Interface edits in an antibody Fv designed against a Chitinimonas antitoxin

The target was the antitoxin Xre/MbcA/ParS toxin-binding domain-containing protein from Chitinimonas, or possibly one domain of it: MDESNHEEALTLPLLAYAAKVLGSEDKARAWLESHNAVLGGKPVDVAAGVDGESRVRAVLLKIEHGMSV

The starting Fv, numbered sequentially along each chain, was: VH: EVKLVESGGGLVKPGGSLKLSCAASGFTFSDYDMSWVRQSPEKRLEWVAEVHESGKYTYYPDTVTGRFTISRDNAKNILYLEMSSLRSEDTAMYYCTRDLIQLGVPVALEYWGQGTLVTVSA VL: DILLTQSPASLSASVGETVTITCRASENIKKRLAWYQQKQGKSPQLLVYNADNLAEGVPSRFSGSGSDTQFSLKINTLQPEDFGTYYCQHNSGSVRTFGGGTKLEIK

All structures and binding outcomes reported here were predicted by computation, and none came from an assay.

The first design changed VH Leu103 to Phe and was predicted to bind worse than the start. This CDR-H3 leucine lay against target Val38, Val59, Lys62 and Ile63, with its backbone hydrogen-bonded to target Trp31 and Asn36. Phenylalanine kept these contacts and also reached target Met67 and Ser68, while VH Tyr57 left target Asp26. The larger ring may have fitted the mostly hydrophobic site less well, and the starting design remained the incumbent.

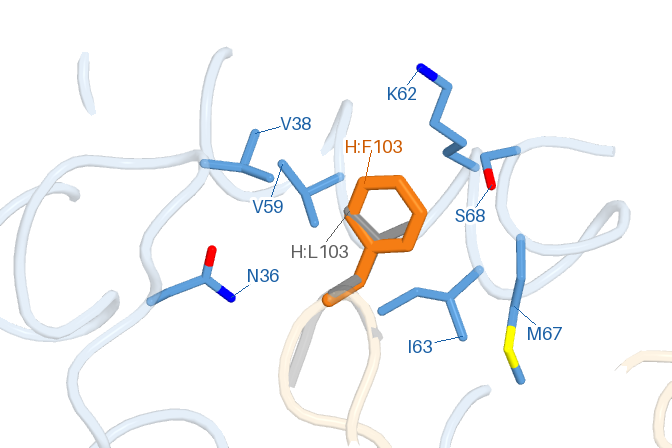
VH Leu103 to Phe (old side chain gray, new orange) is shown among target residues (blue) including Val38, Val59, Lys62 and Ile63. Each close-up shows one of several predicted models, with close polar atoms joined by dashes; the description keeps to bonds found in a majority of the models.

Changing VL Asn53 to Ser left predicted binding about the same and was not retained. The CDR-L2 asparagine only grazed target Ser68 and Val69, so little was presumably lost when serine made no stable contact.

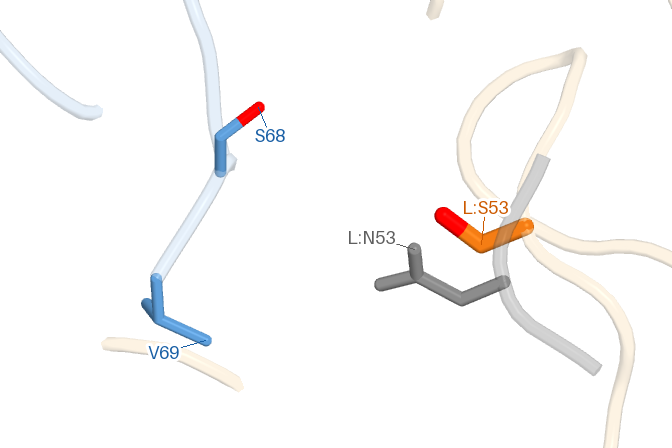
VL Asn53 to Ser is shown near target Ser68 and Val69.

VH His52 to Tyr was expected to enhance affinity, and this design became the incumbent. In CDR-H2, both rings rested on target Ala30, but tyrosine lacked the histidine's hydrogen bond to target Ser34. Nearby, VH Tyr57 shifted its packing from target Asp26 and Arg29 to Glu33. The larger ring may have covered the small alanine on this helix better.

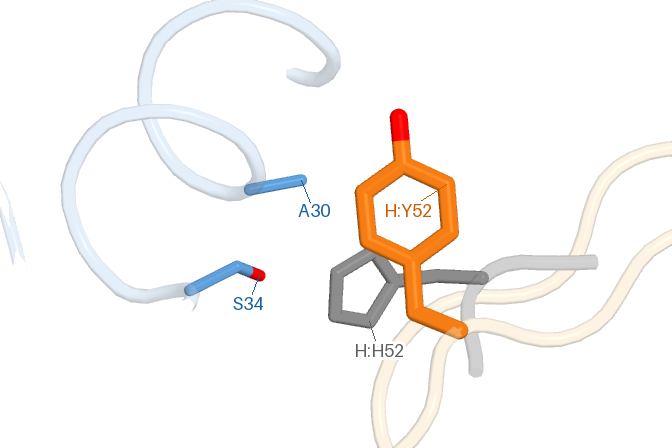
VH His52 to Tyr is shown with target Ala30 and Ser34.

A design combining VH Leu103 to Ile with VL Arg32 to His was expected to be a far weaker binder. In the incumbent, the leucine occupied its hydrophobic site, now including target Met67, and the CDR-L1 arginine hydrogen-bonded to the backbone of target Ile63. The edited Fv could not be placed reliably on the target, so no new contacts were available to explain the loss.

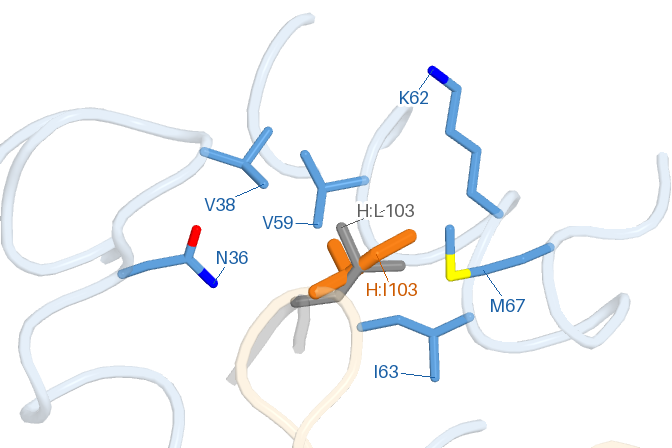
VH Leu103 to Ile is shown with target Val38, Val59, Lys62, Ile63 and Met67.

With VH Tyr59 to Arg and VL Ser94 to Gly, the modelled interaction became much weaker. The CDR-H2 tyrosine had hydrogen-bonded to target Asp26 and leaned on target Lys27, which the CDR-L3 serine also brushed. The new complex was too uncertain to interpret, although arginine beside a lysine could cause repulsion and glycine could loosen the loop.

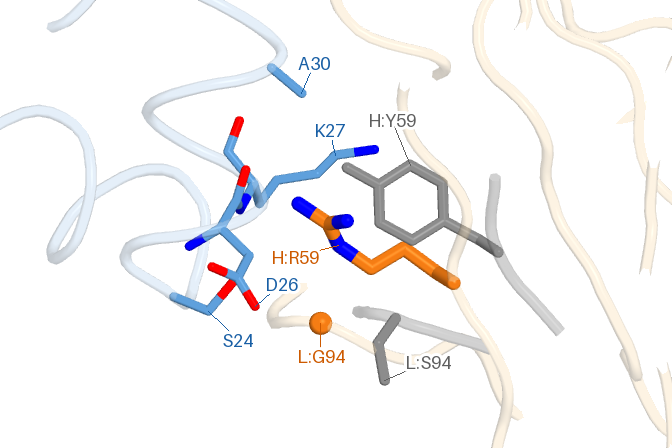
VH Tyr59 to Arg and VL Ser94 to Gly are shown with target Ser24, Asp26, Lys27 and Ala30.

VH Leu103 to Ile, VH Gly104 to Asn and VL Arg32 to Leu together were predicted to weaken binding greatly. Again, no dependable binding geometry emerged. The glycine had lain just beside target Trp31 and Asn36, where a side chain might not fit. Both designs containing VH Ile103 fared badly, but both also replaced VL Arg32, so isoleucine could not be blamed alone.

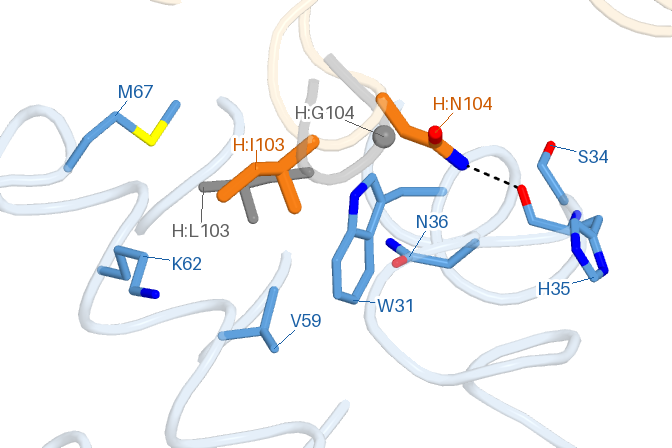
VH Leu103 to Ile and VH Gly104 to Asn are shown with target Trp31, Asn36, Val59 and Lys62.

The next design carried VH Tyr57 to His, VH Tyr59 to Arg and VL Lys30 to Asn, and was predicted to bind worse. Histidine preserved the contacts with target Ala30 and Glu33. Arginine lost the hydrogen bond to target Asp26 and placed a positive charge near target Lys27, while asparagine gave up the lysine's hold on target Glu64. Either change could have outweighed new hydrogen bonds elsewhere, to target Ser34 and Lys27.

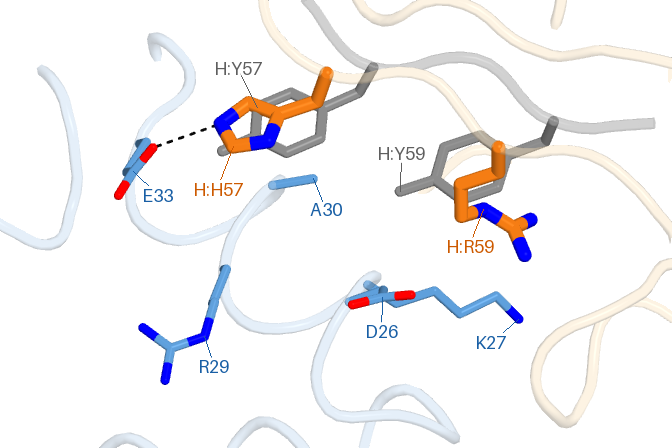
VH Tyr57 to His and VH Tyr59 to Arg are shown with target Asp26, Lys27, Ala30 and Glu33.

Pairing VH Glu53 to His with VL Ser92 to Phe was predicted to strengthen binding, and both edits entered the incumbent. Histidine made no lasting contact where glutamate had skimmed target Ser34 and His35. In CDR-L3, phenylalanine settled on target Leu22 and Gly23, which serine had not engaged. Its neighbours VL Gly93 and Ser94 gained hydrogen bonds to the target Leu22 backbone and Ser24, respectively, and VL Lys30 formed a salt bridge with target Glu64. The salt bridge from VH Lys56 to target Glu33 was lost, as was the bond from VL Arg32 to target Ile63. Closer engagement of CDR-L3 plausibly explained the gain, although neither edit was tested alone.

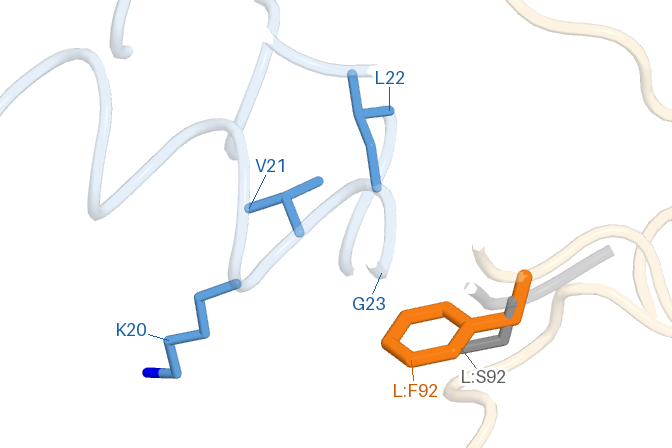
VL Ser92 to Phe is shown with target Lys20 through Gly23, with the old binder overlaid on the new pose.

VH Tyr59 to Ile with VL Asn50 to Asp was expected to reduce affinity. Isoleucine still touched target Lys27 but lost the tyrosine's packing and hydrogen bond at target Asp26. Aspartate, like asparagine, stayed at the fringe of target Gly66 and Met67, making the missing tyrosine the likelier cause.

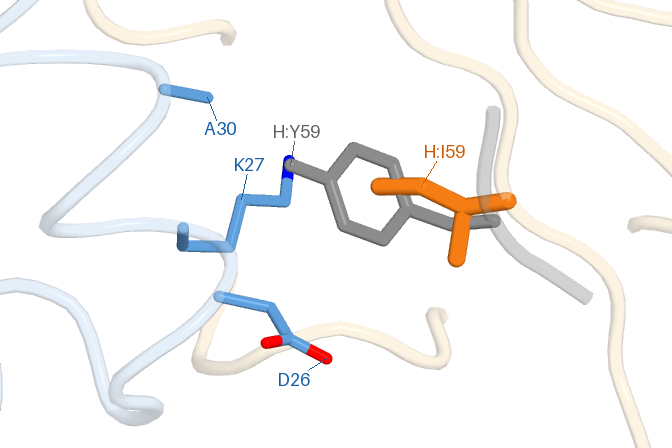
VH Tyr59 to Ile is shown with target Asp26, Lys27 and Ala30.

A design with VH Val107 to Tyr, VL Lys31 to Arg and VL Asn50 to Leu was expected to be a weaker binder. Valine had packed against target Met67 and lysine against target Gly66, whereas their larger replacements made only glancing contact. Leucine gained packing on target Gly66 and Ser68, and CDR-H3 gained contacts at the target's C-terminal end, but VL Lys30 lost its salt bridge. The additions apparently did not offset the losses.

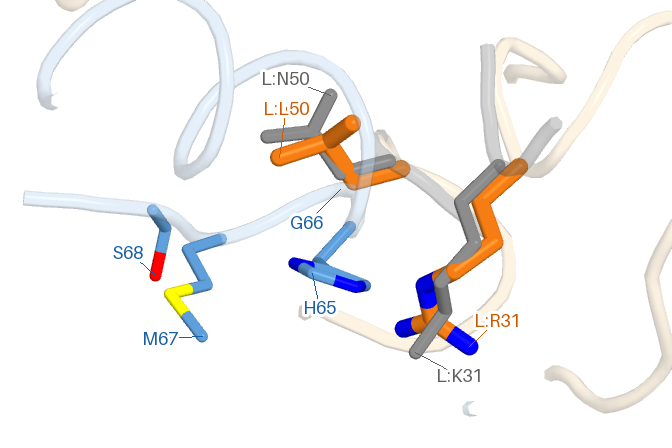
VL Asn50 to Leu and VL Lys31 to Arg are shown with target His65 through Ser68.

After VH Glu50 to Asp, VH Tyr57 to Trp and VH Tyr59 to Glu, the modelled interaction was far weaker. The shorter aspartate lost the salt bridge to target Lys27. The new VH Glu59 supplied one instead but abandoned target Asp26, and tryptophan covered target Ala30 and Glu33 without the tyrosine's hydrogen bond. CDR-L3 also lost contacts with target Leu22 and Ser24. A relocated charge pair thus seemed unable to replace the original network.

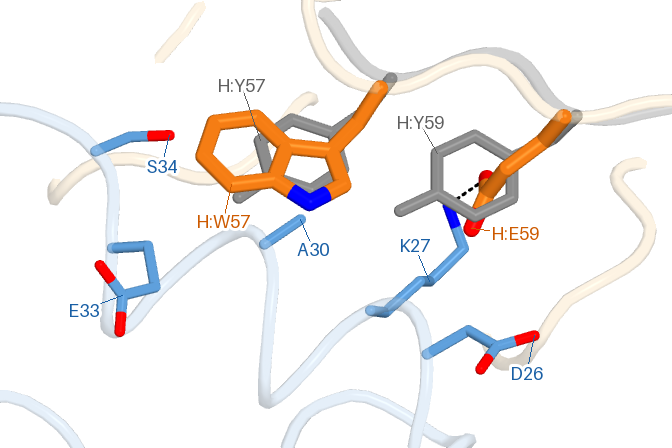
VH Tyr57 to Trp and VH Tyr59 to Glu are shown with target Asp26, Lys27, Ala30 and Glu33.

VH Tyr57 to Phe, VL Phe92 to Leu and VL Ser94 to Arg were together predicted to weaken binding. Removing the tyrosine hydroxyl removed the hydrogen bond to target Glu33. Leucine reached target Gly23 but not Leu22, and arginine traded the serine's bond to target Ser24 for packing on target Asp26. Any of these losses could have contributed.

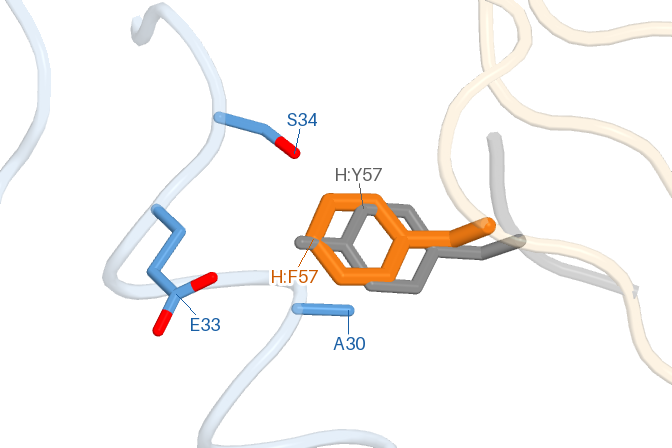
VH Tyr57 to Phe is shown with target Ala30, Glu33 and Ser34.

On its own, VL Arg32 to Phe left expected affinity essentially unchanged and was not adopted. The arginine by then only grazed target Val21, Leu22 and Ile63. Phenylalanine packed against target Ile63, a reasonable hydrophobic match, while VH Tyr59 lost its packing on target Asp26.

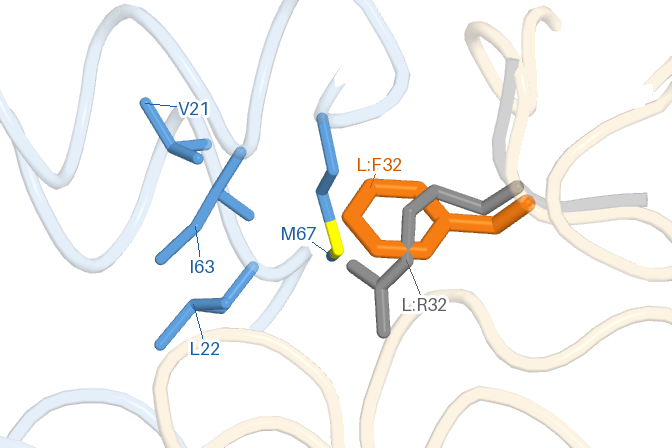
VL Arg32 to Phe is shown with target Val21, Leu22, Ile63 and Met67.

The design with VL Arg32 to Thr and VL Gly93 to His was predicted to bind worse. Threonine made no persistent contact. Histidine lay on target Leu22 and Gly23 and bonded to the target Val21 backbone, but the glycine's backbone bond to target Leu22 disappeared. VH Val105 left target Leu22 and VL Lys30 lost its salt bridge, although VH Lys56 regained its own. A side chain at VL position 93 may have disturbed the close approach of the backbones.

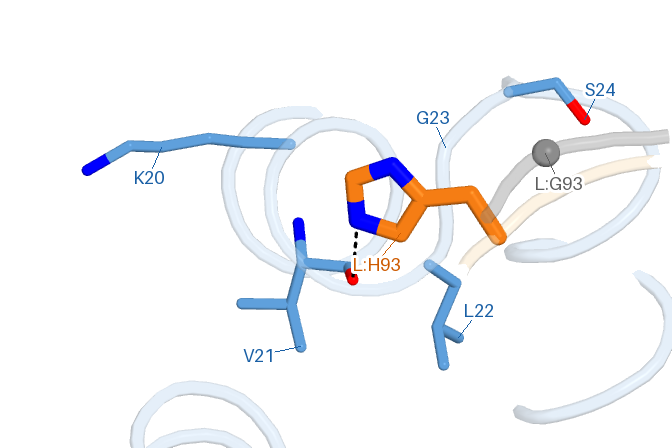
VL Gly93 to His is shown with target Lys20 through Ser24.

Combining VH Gln102 to Asn, VL Arg32 to Phe and VL Asn91 to Ala gave a design expected to be a stronger binder, which became the incumbent. Where glutamine had only brushed target Met67, asparagine hydrogen-bonded to the backbones of target Met67 and Val69 and rested on Ser68. Phenylalanine again met target Ile63, and neither residue at VL position 91 made steady contact. VH Leu103 gained packing on target Val69, and VL Lys30 reached target Val21, though near the like-charged target Lys20. No single edit could be credited.

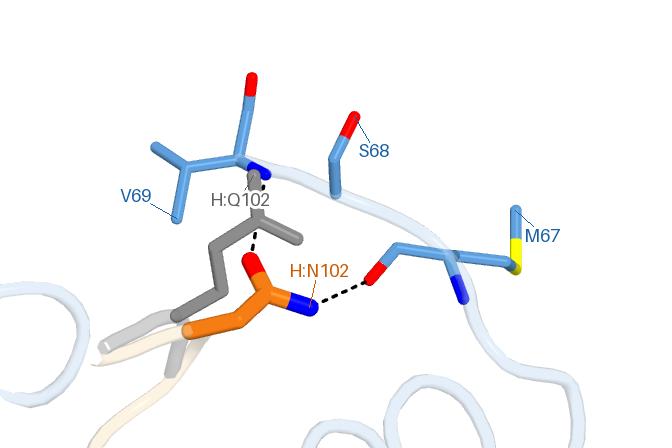
VH Gln102 to Asn is shown with target Met67, Ser68 and Val69.

VH Asp99 to Glu made no appreciable difference to predicted binding, and the incumbent stood. Neither acid engaged the target from this CDR-H3 position, consistent with tolerance of a conservative change.

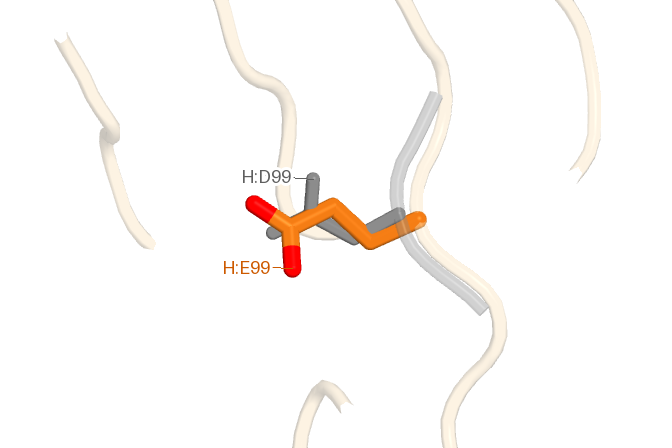
VH Asp99 to Glu is shown, with no target residue near enough to draw.

When VH Asn102 was returned to Gln, the modelled interaction stayed about as strong, and asparagine was kept. Glutamine lost the hydrogen bonds to target Met67 and Val69 and only skimmed Ser68, suggesting that those bonds added little. Since VL Phe32 alone had also been neutral, the earlier gain may have depended on VL Ala91 or on the edits in combination. The contacts did not settle this.

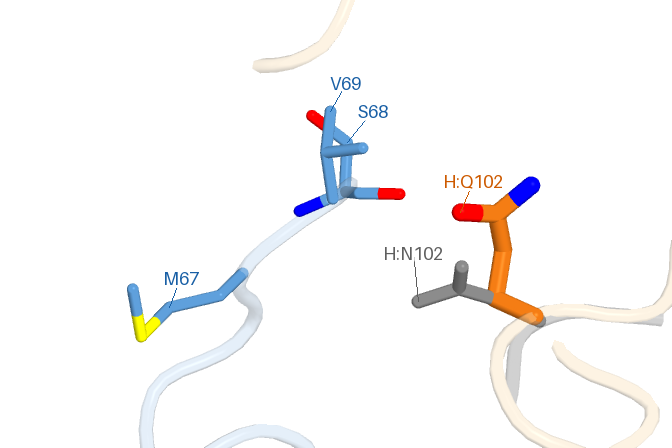
VH Asn102 to Gln is shown with target Met67, Ser68 and Val69.

VL Lys30 to Leu was predicted to bind about as well as the incumbent and was not carried forward. Leucine kept the packing on target Val21 and Glu64, but removed both the salt bridge to target Glu64 and the like charge near target Lys20. The two electrostatic effects may have cancelled.

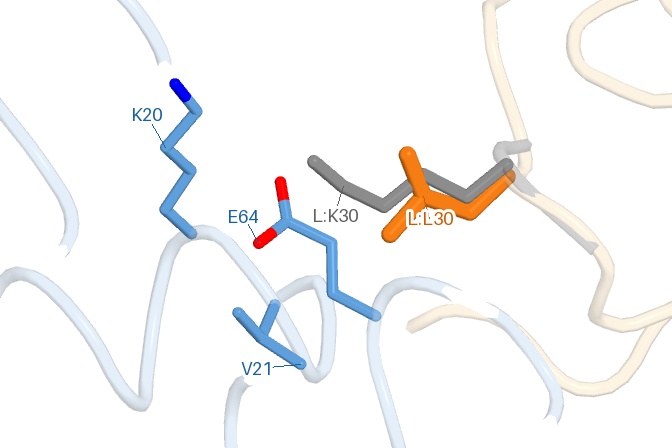
VL Lys30 to Leu is shown with target Lys20, Val21 and Glu64.

The best design overall carried VH His52 to Tyr, Glu53 to His and Gln102 to Asn, with VL Arg32 to Phe, Asn91 to Ala and Ser92 to Phe. It was predicted to bind far better than the start, with a confidently modelled interface. Its sequence was: VH: EVKLVESGGGLVKPGGSLKLSCAASGFTFSDYDMSWVRQSPEKRLEWVAEVYHSGKYTYYPDTVTGRFTISRDNAKNILYLEMSSLRSEDTAMYYCTRDLINLGVPVALEYWGQGTLVTVSA VL: DILLTQSPASLSASVGETVTITCRASENIKKFLAWYQQKQGKSPQLLVYNADNLAEGVPSRFSGSGSDTQFSLKINTLQPEDFGTYYCQHAFGSVRTFGGGTKLEIK

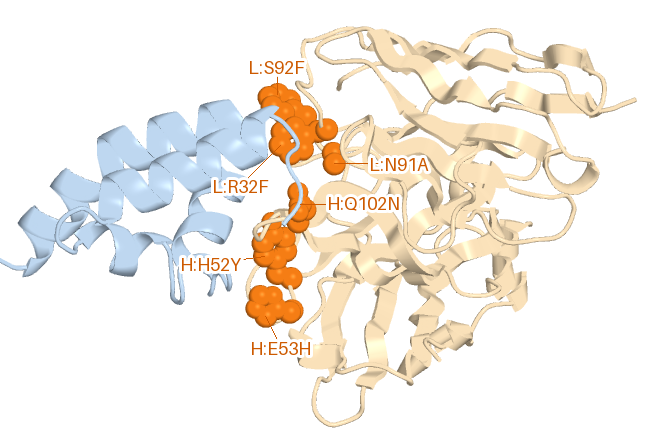
The whole final complex is shown with the target pale blue, the binder pale orange and side chains that differ from the start as orange spheres.

Against this target, the predictions favored leucine at VH position 103, in the hydrophobic site around target Val38 and Ile63. Along the target helix from Asp26 to Glu33, they favored VH Glu50 paired with target Lys27 and tyrosines at VH positions 52, 57 and 59, the latter two supplying hydrogen bonds as well as packing. At target Leu22 to Ser24, they favored an aromatic ring, a glycine and a small hydrogen-bonding side chain at VL positions 92, 93 and 94. VL Phe32 and Ala91 accompanied a further gain, while VH positions 99 and 102 and VL positions 30 and 53 tolerated the single edits tried.

The predictions disfavored phenylalanine at VH position 103. On the less certain evidence of combined edits, they also disfavored isoleucine there, a shorter acid at VH position 50, replacement of VH Tyr57 or Tyr59, a positive charge at VH position 59 beside target Lys27, and added bulk at VL positions 93 and 94.